Side-chain swaps in an antibody against a bacterial HTH-like domain-containing protein

The target, an HTH-like domain-containing protein from bacteria: MTINELGTALGNLYHNAQEGEAVAMIHLFGIKYAKEIKEGRYNKKEIAKAAKMPESYGTEISKGVKLAQYVTVKEKIR

The starting antibody Fv, its heavy chain (HC) and light chain (LC) each numbered sequentially: VH: QVQLVQSGAEVKKPGASVKVSCKASGYTFTDSLMHWVRQAPGQRPEWMGWIFPYDGDTKYSQKFQDRVNLTRDTSASTVFMELINLRFEDTAIYYCIRERSNIPWGQGTLVTVSS VL: EIVLTQSPLSLPVTLGQPASISCRSSQDLDPLMRQLLLNWFQQRPGQSPRRLIYKLSNRASGVPDRFSGSGSGTDFTLRISRVEAEDIGVYYCMQTVGNQYTFGQGTRLEIK

Backbone model:
């Protein structure tokens, strides 16, 4: 996946999150796309910029990527 | 509590422009996209574009890109939608929408274009 | 560009009976995005649209439990288990893919 494709996926999750769940959606993104992020060796701040969110949220992407070794994303969310 | 309060109704002539404001409160203004949607009588709602108040970046629908301009004033937590070269078919209710899936729209601003 | 196609466009129903409205997306999405980005709006006569369903199946605040949303693939459904007089109006499906709002044509719900 390209950085723009990753940014679009992150933007879909972040901007459509209900109130109070925005950071959780960033973590969910990092879990779901950990392989693609690692393979592309992308700068997480640039992914956040491409997603139209503050670049400082790059650290939250990194937390999600780390969580991917312990958890997976459900296919169907309530 | 999240609120989006829009400026009042406007009456314009063809060829004029209109600028509608949307004042946001109850959340971090710069963290969310602000969308604009209009609905003409008897028509489906129609997306016009968004602005990211953090840096002022915008995206416009292809239909409106030559006539719409979105701006913001971060110190007033306010977004502005300007539509130029108005036509009769631009008569509609214009809404600002904060992007979060369970939040209501702004109250709407009726813009009437008549000669 | 995503297109949402609703059917039927006009739906006459008898009070107390169920109603079902279909929405089809021209673009297939992965299951998570499909679920997270699909919404339904209700517009009563003379009123502004209000969000009825978000994230495919979640009812917005104050929406009665007779409304439910579901879907799979590119096909989505809004169901009303028992139609009431206050349900008269137009129903729109909407997707927010790529941070753009795409609306269906609308389905006008009418009492027979």
């Amino acid at each position: 996946m390209t950085i723009n494709e990753l940014g679009t996926a992150l933007g879909n999750l972040y901007h459509n999150a209900q109130e109070g769940e925005a950071v959780a959606m960033i973590h969910l993104f990092g879990i779901k796309y950990a392989k693609e992020i690692k393979e592309g060796r992308y700068n997480k701040k640039e992914i956040a910029k491409a997603a139209k969110m503050p670049e400082s949220y790059g650290t939250e992407i990194s937390k999600g990527v780390k969580l991917a070794q312990y958890v997976t994303v459900k296919e169907k969310i309530r | 509590q999240v609120q989006l309060v829009q400026s009042g109704a406007e009456v314009k002539k063809p060829g004029a422009s209109v600028k509608v404001s949307c004042k946001a409160s109850g959340y971090t203004f710069t963290d969310s996209l602000m969308h604009w949607v209009r609905q003409a009588p008897g028509q489906r709602p129609e997306w016009m574009g968004w602005i990211f108040p953090y840096d002022g970046d915008t995206k416009y629908s292809q239909k409106f890109q030559d006539r719409v301009n979105l701006t913001r004033d971060t110190s007033a937590s306010t977004v502005f939608m300007e539509l130029i070269n108005l036509r009769f078919e631009d008569t509609a209710i214009y809404y600002c929408i904060r992007e979060r899936s369970n939040i209501p729209w702004g109250q709407g601003t009726l813009v009437t274009v008549s000669s | 560009e995503i297109v949402l196609t609703q059917s039927p466009l006009s739906l006459p129903v008898t009070l107390g009976q169920p109603a079902s409205i279909s929405c089809r997306s021209s673009q297939d999405l992965d299951p998570l995005m499909r679920q997270l980005l699909l919404n339904w709006f209700q517009q009563r006569p003379g009123q502004s649209p209000r969000r009825l369903i978000y994230k495919l199946s979640n009812r917005a605040s104050g929406v009665p439990d007779r409304f439910s949303g579901s879907g799979s693939g590119t096909d989505f459904t809004l169901r009303i288990s028992r139609v009431e007089a206050e349900d008269i109006g137009v129903y729109y499906c909407m997707q927010t893919v790529g941070n753009q709002y795409t609306f269906g044509q609308g389905t006008r719900l009418e009492i027979k």

All structures and outcomes here are computed predictions, plausible but not verified by measurement.

Round 1. HC Arg100 hydrogen-bonds to the backbone of target Tyr14 and His15, and HC Asn102 rests against target Gln18. Would glycine in place of Arg100, with tyrosine in place of Asn102, help or hurt the predicted interaction? Result: Hurt, badly. The starting design remains the template, the best so far. The variant cannot be placed reliably on the target. Losing arginine's backbone bonds may be responsible, but the swaps are not tested separately.

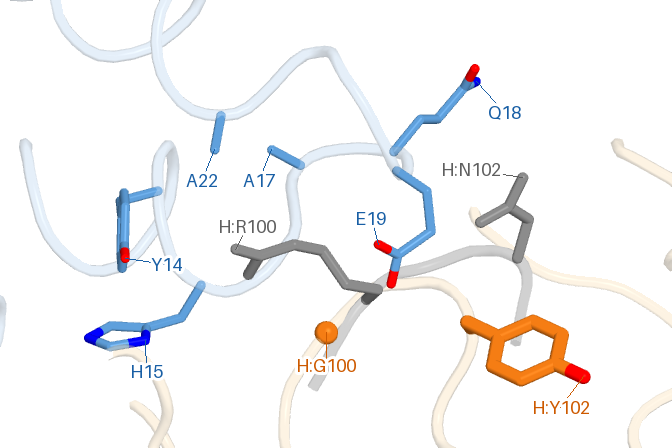
Glycine in place of HC Arg100 and tyrosine in place of HC Asn102, near target Tyr14, His15 and Gln18, with old side chains gray, new ones orange and target residues blue. These views use one predicted model apiece and draw its polar contacts as dashes; the text counts only contacts that most of the models share.

Round 2. HC Tyr27 grazes target Glu19, while framework residue LC Tyr54 lies against target Gln18 and hydrogen-bonds to it. Is aspartate in place of HC Tyr27, with leucine in place of LC Tyr54, expected to enhance or reduce affinity? Result: Expected to reduce it, so the template stays. Neither new residue keeps a steady contact, the antibody shifts, and HC Arg98 loses its salt bridge to target Glu19. Leucine's lack of a hydroxyl may matter, though either swap could contribute.

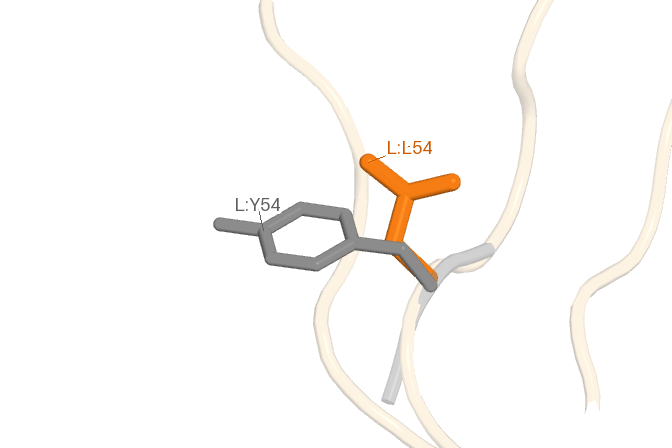
Leucine in place of LC Tyr54, with the old binder laid onto the new pose.

Round 3. HC Trp50 lies against target Lys52. What is the net effect on predicted binding of aspartate in place of Trp50? Result: A net loss, and the swap is dropped. Aspartate hardly reaches the lysine. Despite its complementary charge, it is probably too short to replace a broad ring against lysine's hydrocarbon stem.

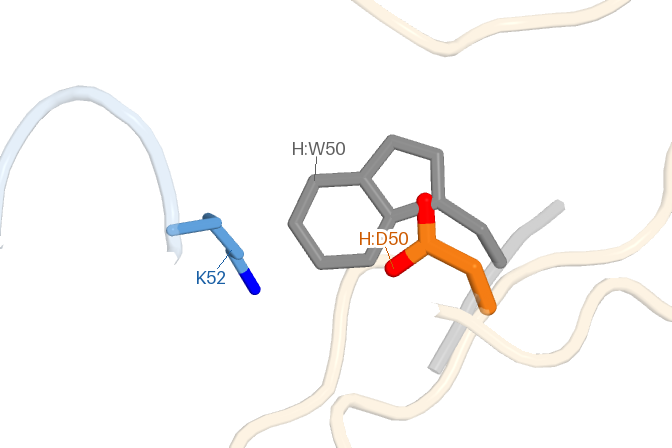
Aspartate in place of HC Trp50, near target Lys52.

Round 4. LC Ser57 brushes target Arg78. Where does a variant with alanine in place of Ser57 stand in predicted binding? Result: Level with the template, which is kept. Alanine makes no lasting contact, suggesting that the serine hydroxyl adds little.

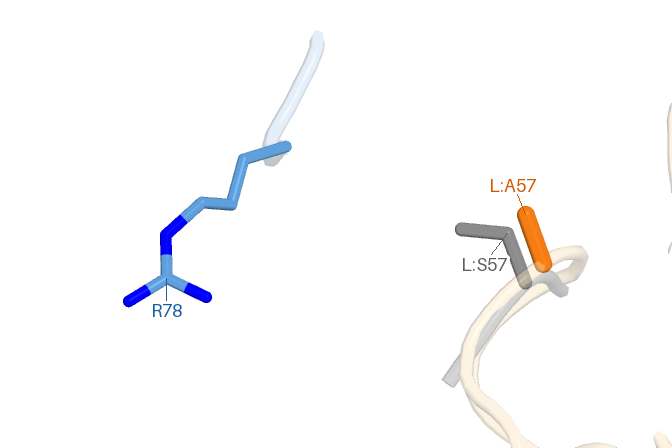
Alanine in place of LC Ser57, near target Arg78.

Round 5. HC Asp31 hydrogen-bonds through its backbone to target Tyr14. Would a variant with asparagine in place of Asp31 be predicted to bind less well than the template? Result: No, about as well, and the template stands. The bond persists, presumably because a backbone contact does not need the side chain's charge.

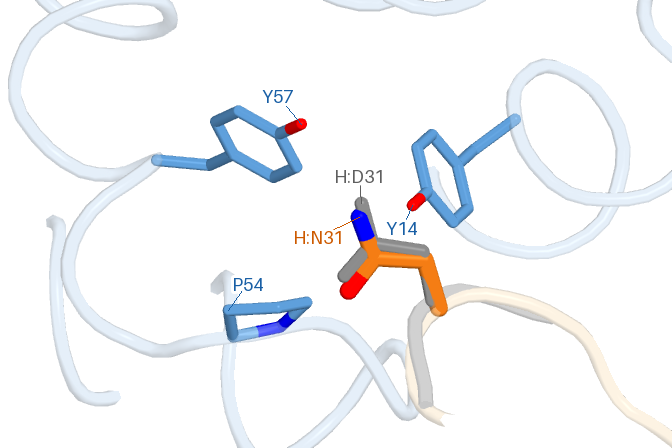
Asparagine in place of HC Asp31, near target Tyr14, Pro54 and Tyr57.

Round 6. HC Phe52 sits against target Lys52 and Met53. Would leucine in place of Phe52 help or hurt the modelled interaction? Result: Neither, really, so the template is unchanged. Leucine keeps the contact with Met53 but not Lys52, while HC Asp31 picks up target Pro54. A smaller hydrophobic side chain seems adequate here.

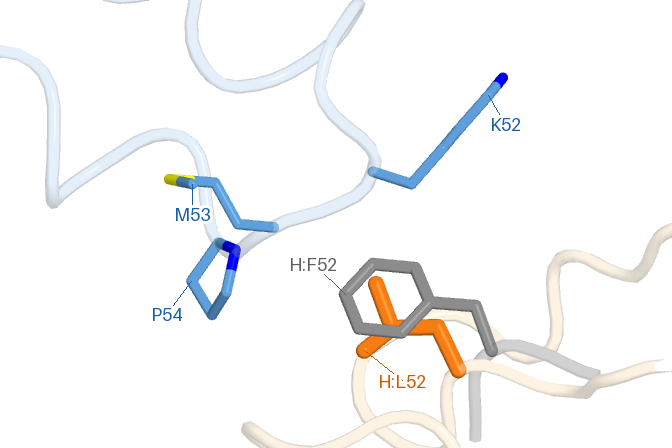
Leucine in place of HC Phe52, near target Lys52, Met53 and Pro54.

Round 7. LC Thr96, in CDR-L3, hydrogen-bonds to target Asn16. Is asparagine in place of Thr96 expected to enhance or reduce affinity? Result: Expected to reduce it, and the swap is set aside. Asparagine still bonds to Asn16, but LC Lys55 loses its bonds to target Gln18 and Glu21, and LC Gln35 its bond to the backbone of target Ile77. Accommodating the longer side chain may disturb these other contacts.

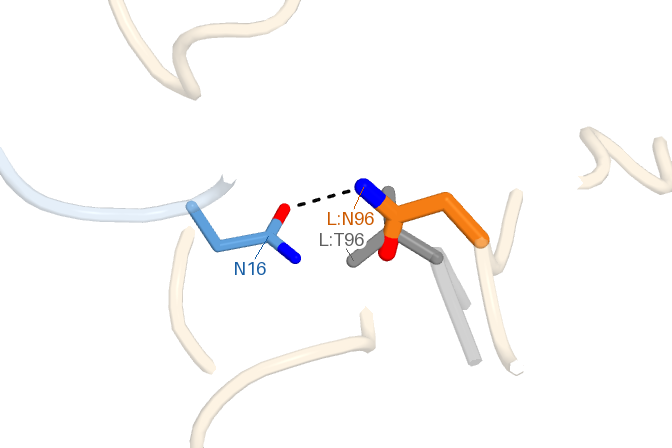
Asparagine in place of LC Thr96, near target Asn16.

Round 8. HC Leu33, in CDR-H1, presses against target His15. What is the net effect on predicted binding of phenylalanine in place of Leu33? Result: A large net loss, so the template stays. No dependable bound arrangement emerges. The rigid ring is plausibly too bulky for the space beside His15.

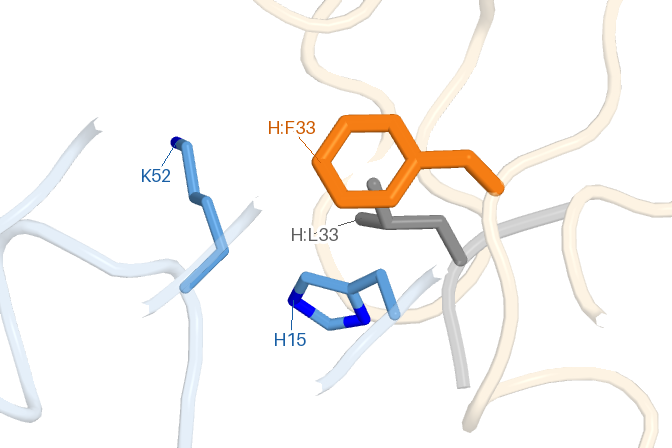
Phenylalanine in place of HC Leu33, near target His15 and Lys52.

Round 9. HC Arg100 hydrogen-bonds to the target backbone at Tyr14 and His15, and HC Ser101 does so at Asn16. Where does a variant with threonine in place of both Arg100 and Ser101 stand in predicted binding? Result: Far behind the template, and it is discarded. Its position on the target is too uncertain to assign contacts. As in round 1, losing arginine is a suspect, but the accompanying swap prevents a firm conclusion.

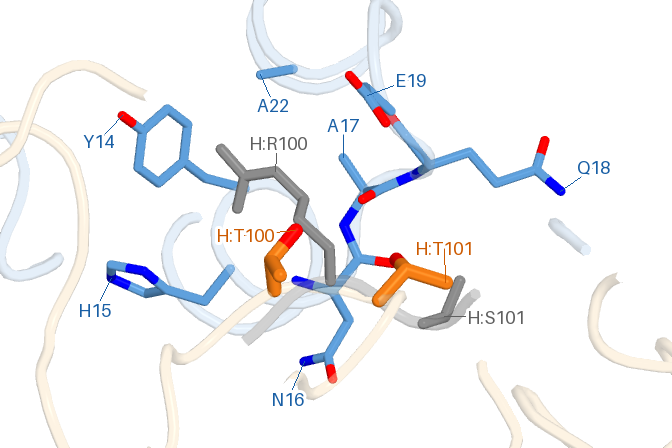
Threonine in place of both HC Arg100 and HC Ser101, near target Tyr14 through Glu19.

Round 10. HC Glu99, in CDR-H3, lies against target His15. Would a variant with serine in place of Glu99 be predicted to bind less well than the template? Result: No, better, and it becomes the template. Serine both touches His15 and hydrogen-bonds to it. HC Arg100 loses its bond to the backbone of target Tyr14, but settles against Tyr14 and His15 and pairs backbone to backbone with the latter. A small polar residue probably lets the loop fit more closely.

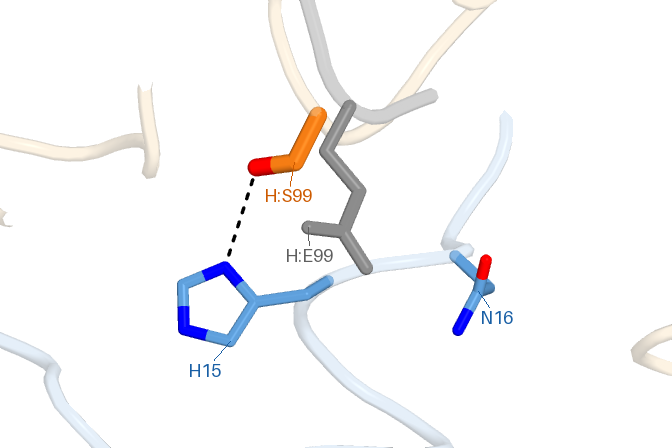
Serine in place of HC Glu99, near target His15 and Asn16.

Round 11. HC Tyr54 rests on target Pro54, and LC Asn58 skims target Arg78. Would methionine in place of HC Tyr54, with arginine in place of LC Asn58, help or hurt the predicted interaction? Result: Help, and both swaps enter the template. Methionine keeps the proline contact, while arginine only grazes target Ile77. The contacts do not explain the gain, and neither swap can be credited alone.

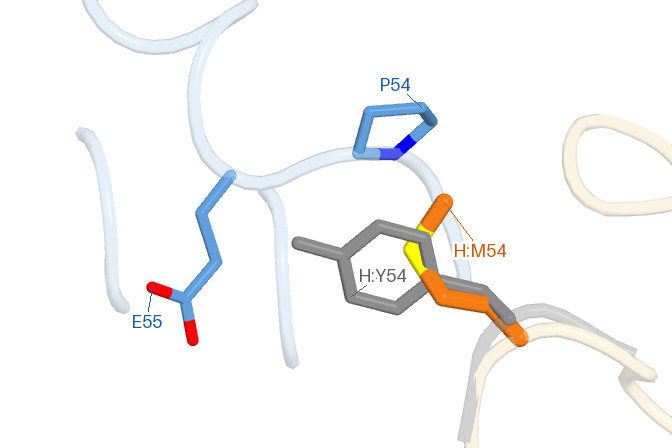
Methionine in place of HC Tyr54, near target Pro54 and Glu55.

Round 12. HC Ser101 now pairs backbone to backbone with target Ala17 and hydrogen-bonds to target Glu19. Is methionine in place of Ser101 expected to enhance or reduce affinity? Result: Expected to reduce it, so serine stays. The backbone pairing survives, but methionine merely leans on Glu19. A small hydroxyl likely suits this acidic neighbour better than a long nonpolar chain.

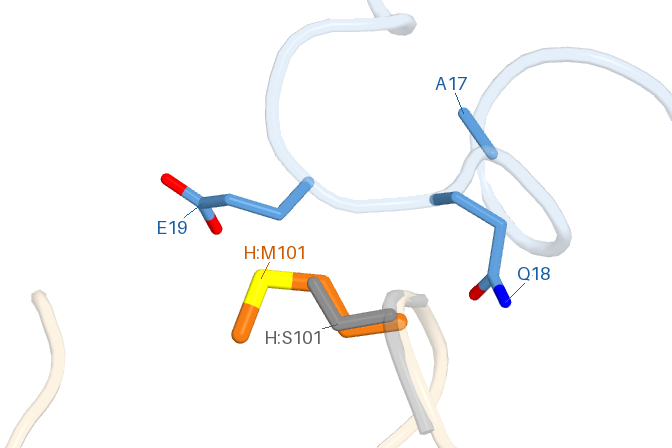
Methionine in place of HC Ser101, near target Ala17, Gln18 and Glu19.

Round 13. HC Met54 rests on target Pro54, and LC Leu36 lightly touches target Leu13, Asn16 and Ile77. What is the net effect on predicted binding of tyrosine in place of Met54, with isoleucine in place of Leu36? Result: A net gain, and both swaps are carried forward. The restored tyrosine meets Pro54, and isoleucine brushes target Arg78. The antibody shifts, bringing LC Met33 against target Lys32 and LC Arg34 against target Glu75, while LC Asp30 loses its salt bridge to Lys32. Isoleucine's branching may reshape CDR-L1, though that swap is not tested alone.

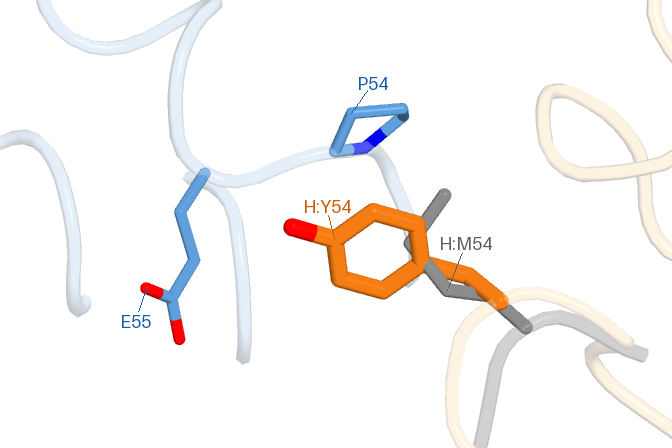
Tyrosine in place of HC Met54, near target Pro54 and Glu55.

Round 14. HC Asp57 forms a salt bridge with target Lys52. Where does a variant with glutamine in place of Asp57 stand in predicted binding? Result: Level with the template, which is retained. Glutamine lies against the lysine without pairing charges, so the salt bridge appears dispensable.

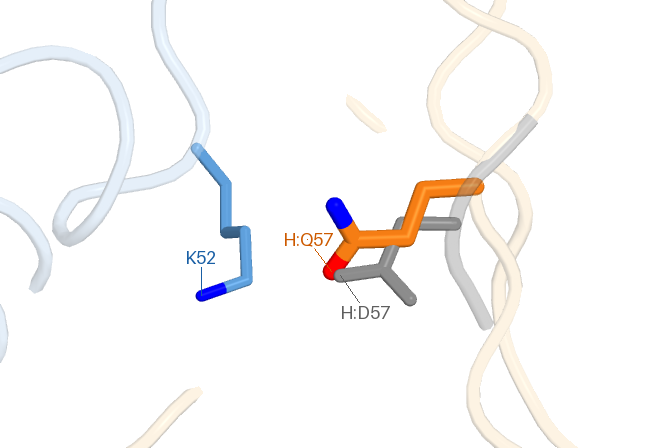
Glutamine in place of HC Asp57, near target Lys52.

Round 15. HC Tyr54 contacts target Pro54, while HC Ile103 has no consistent target contact. Would a variant with histidine in place of Tyr54 and leucine in place of Ile103 be predicted to bind less well? Result: No, about as well, and neither swap is kept. Histidine holds the proline contact and adds a hydrogen bond to target Glu55, while leucine stays uninvolved. Losses elsewhere, including the bond from HC Ser101 to the backbone of target Glu19, may offset the addition.

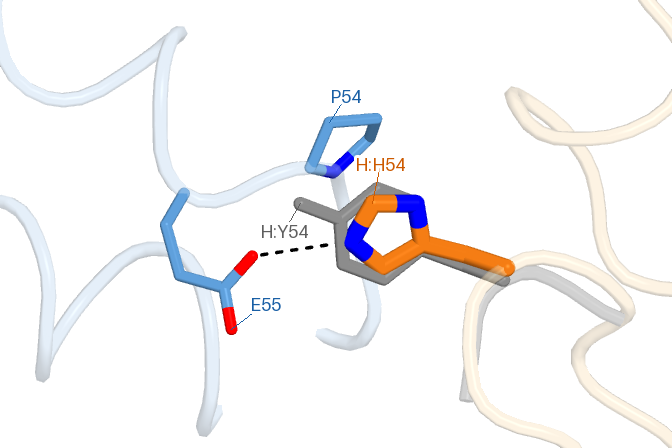
Histidine in place of HC Tyr54, near target Pro54 and Glu55.

Round 16. LC Val97 just reaches target Asn12. Would asparagine in place of Val97 help or hurt the modelled interaction? Result: Neither, really, and the template stands. Both the new asparagine and LC Asp30 hydrogen-bond to Asn12, while LC Arg34 leaves target Glu75. The new bonds may do little more than replace bonds to water.

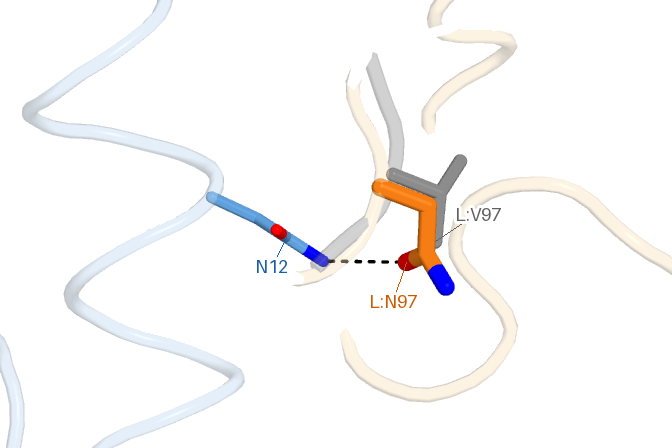
Asparagine in place of LC Val97, near target Asn12.

Round 17. LC Gln35 lies against target Ile77, and LC Asn99 against target His15. Is leucine in place of Gln35, with glutamine in place of Asn99, expected to enhance or reduce affinity? Result: Expected to do neither, so the template stays. Leucine meets target Leu13 as well as Ile77, and glutamine stays on His15, but HC Ser99 no longer nestles against that histidine. The gain and loss may cancel.

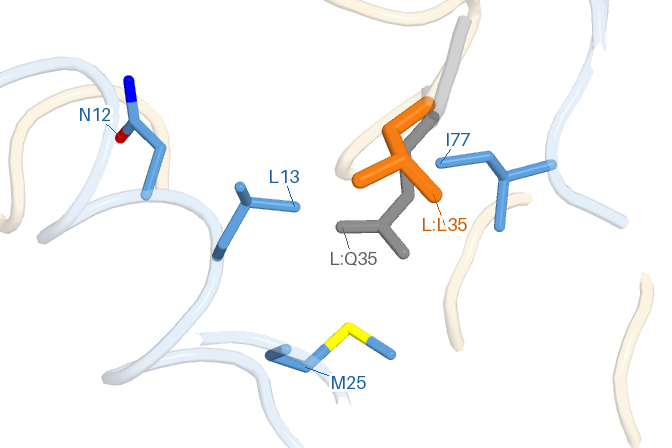
Leucine in place of LC Gln35, near target Asn12, Leu13, Met25 and Ile77.

The best design is the template from round 13, predicted to bind far better than the start. It carries serine in place of HC Glu99, isoleucine in place of LC Leu36 and arginine in place of LC Asn58, with HC Tyr54 restored.

Its sequence: VH: QVQLVQSGAEVKKPGASVKVSCKASGYTFTDSLMHWVRQAPGQRPEWMGWIFPYDGDTKYSQKFQDRVNLTRDTSASTVFMELINLRFEDTAIYYCIRSRSNIPWGQGTLVTVSS VL: EIVLTQSPLSLPVTLGQPASISCRSSQDLDPLMRQILLNWFQQRPGQSPRRLIYKLSRRASGVPDRFSGSGSGTDFTLRISRVEAEDIGVYYCMQTVGNQYTFGQGTRLEIK

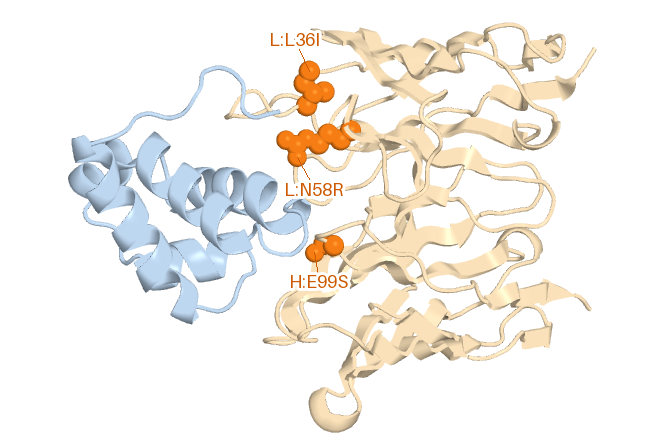
The whole final complex, with the target pale blue, the binder pale orange and side chains that differ from the start as orange spheres.

The predictions favor a close fit around the target stretch from Tyr14 to Glu19. In CDR-H3, that means small hydrogen-bonding side chains at HC 99 and 101, facing target His15 and Glu19, and probably arginine between them. They also favor a moderately sized hydrophobic residue at HC Leu33 beside target His15, a compact polar one at LC Thr96 for target Asn16 and, less certainly, LC Tyr54 against target Gln18.

Along target Lys52 to Pro54, they favor the broad ring of HC Trp50, while HC 52, 54 and 57 tolerate alternatives that stay in contact. LC Ile36 and Arg58, near the target's C-terminal end, are worth keeping, although each arrives with another swap.

The changes to avoid are extra bulk at HC 33, a short acid at HC 50, a long nonpolar chain at HC 101, asparagine at LC 96 and, probably, removal of HC Arg100. Variants that add hydrogen bonds to target Asn12 or Glu55 bring no clear gain in predicted binding.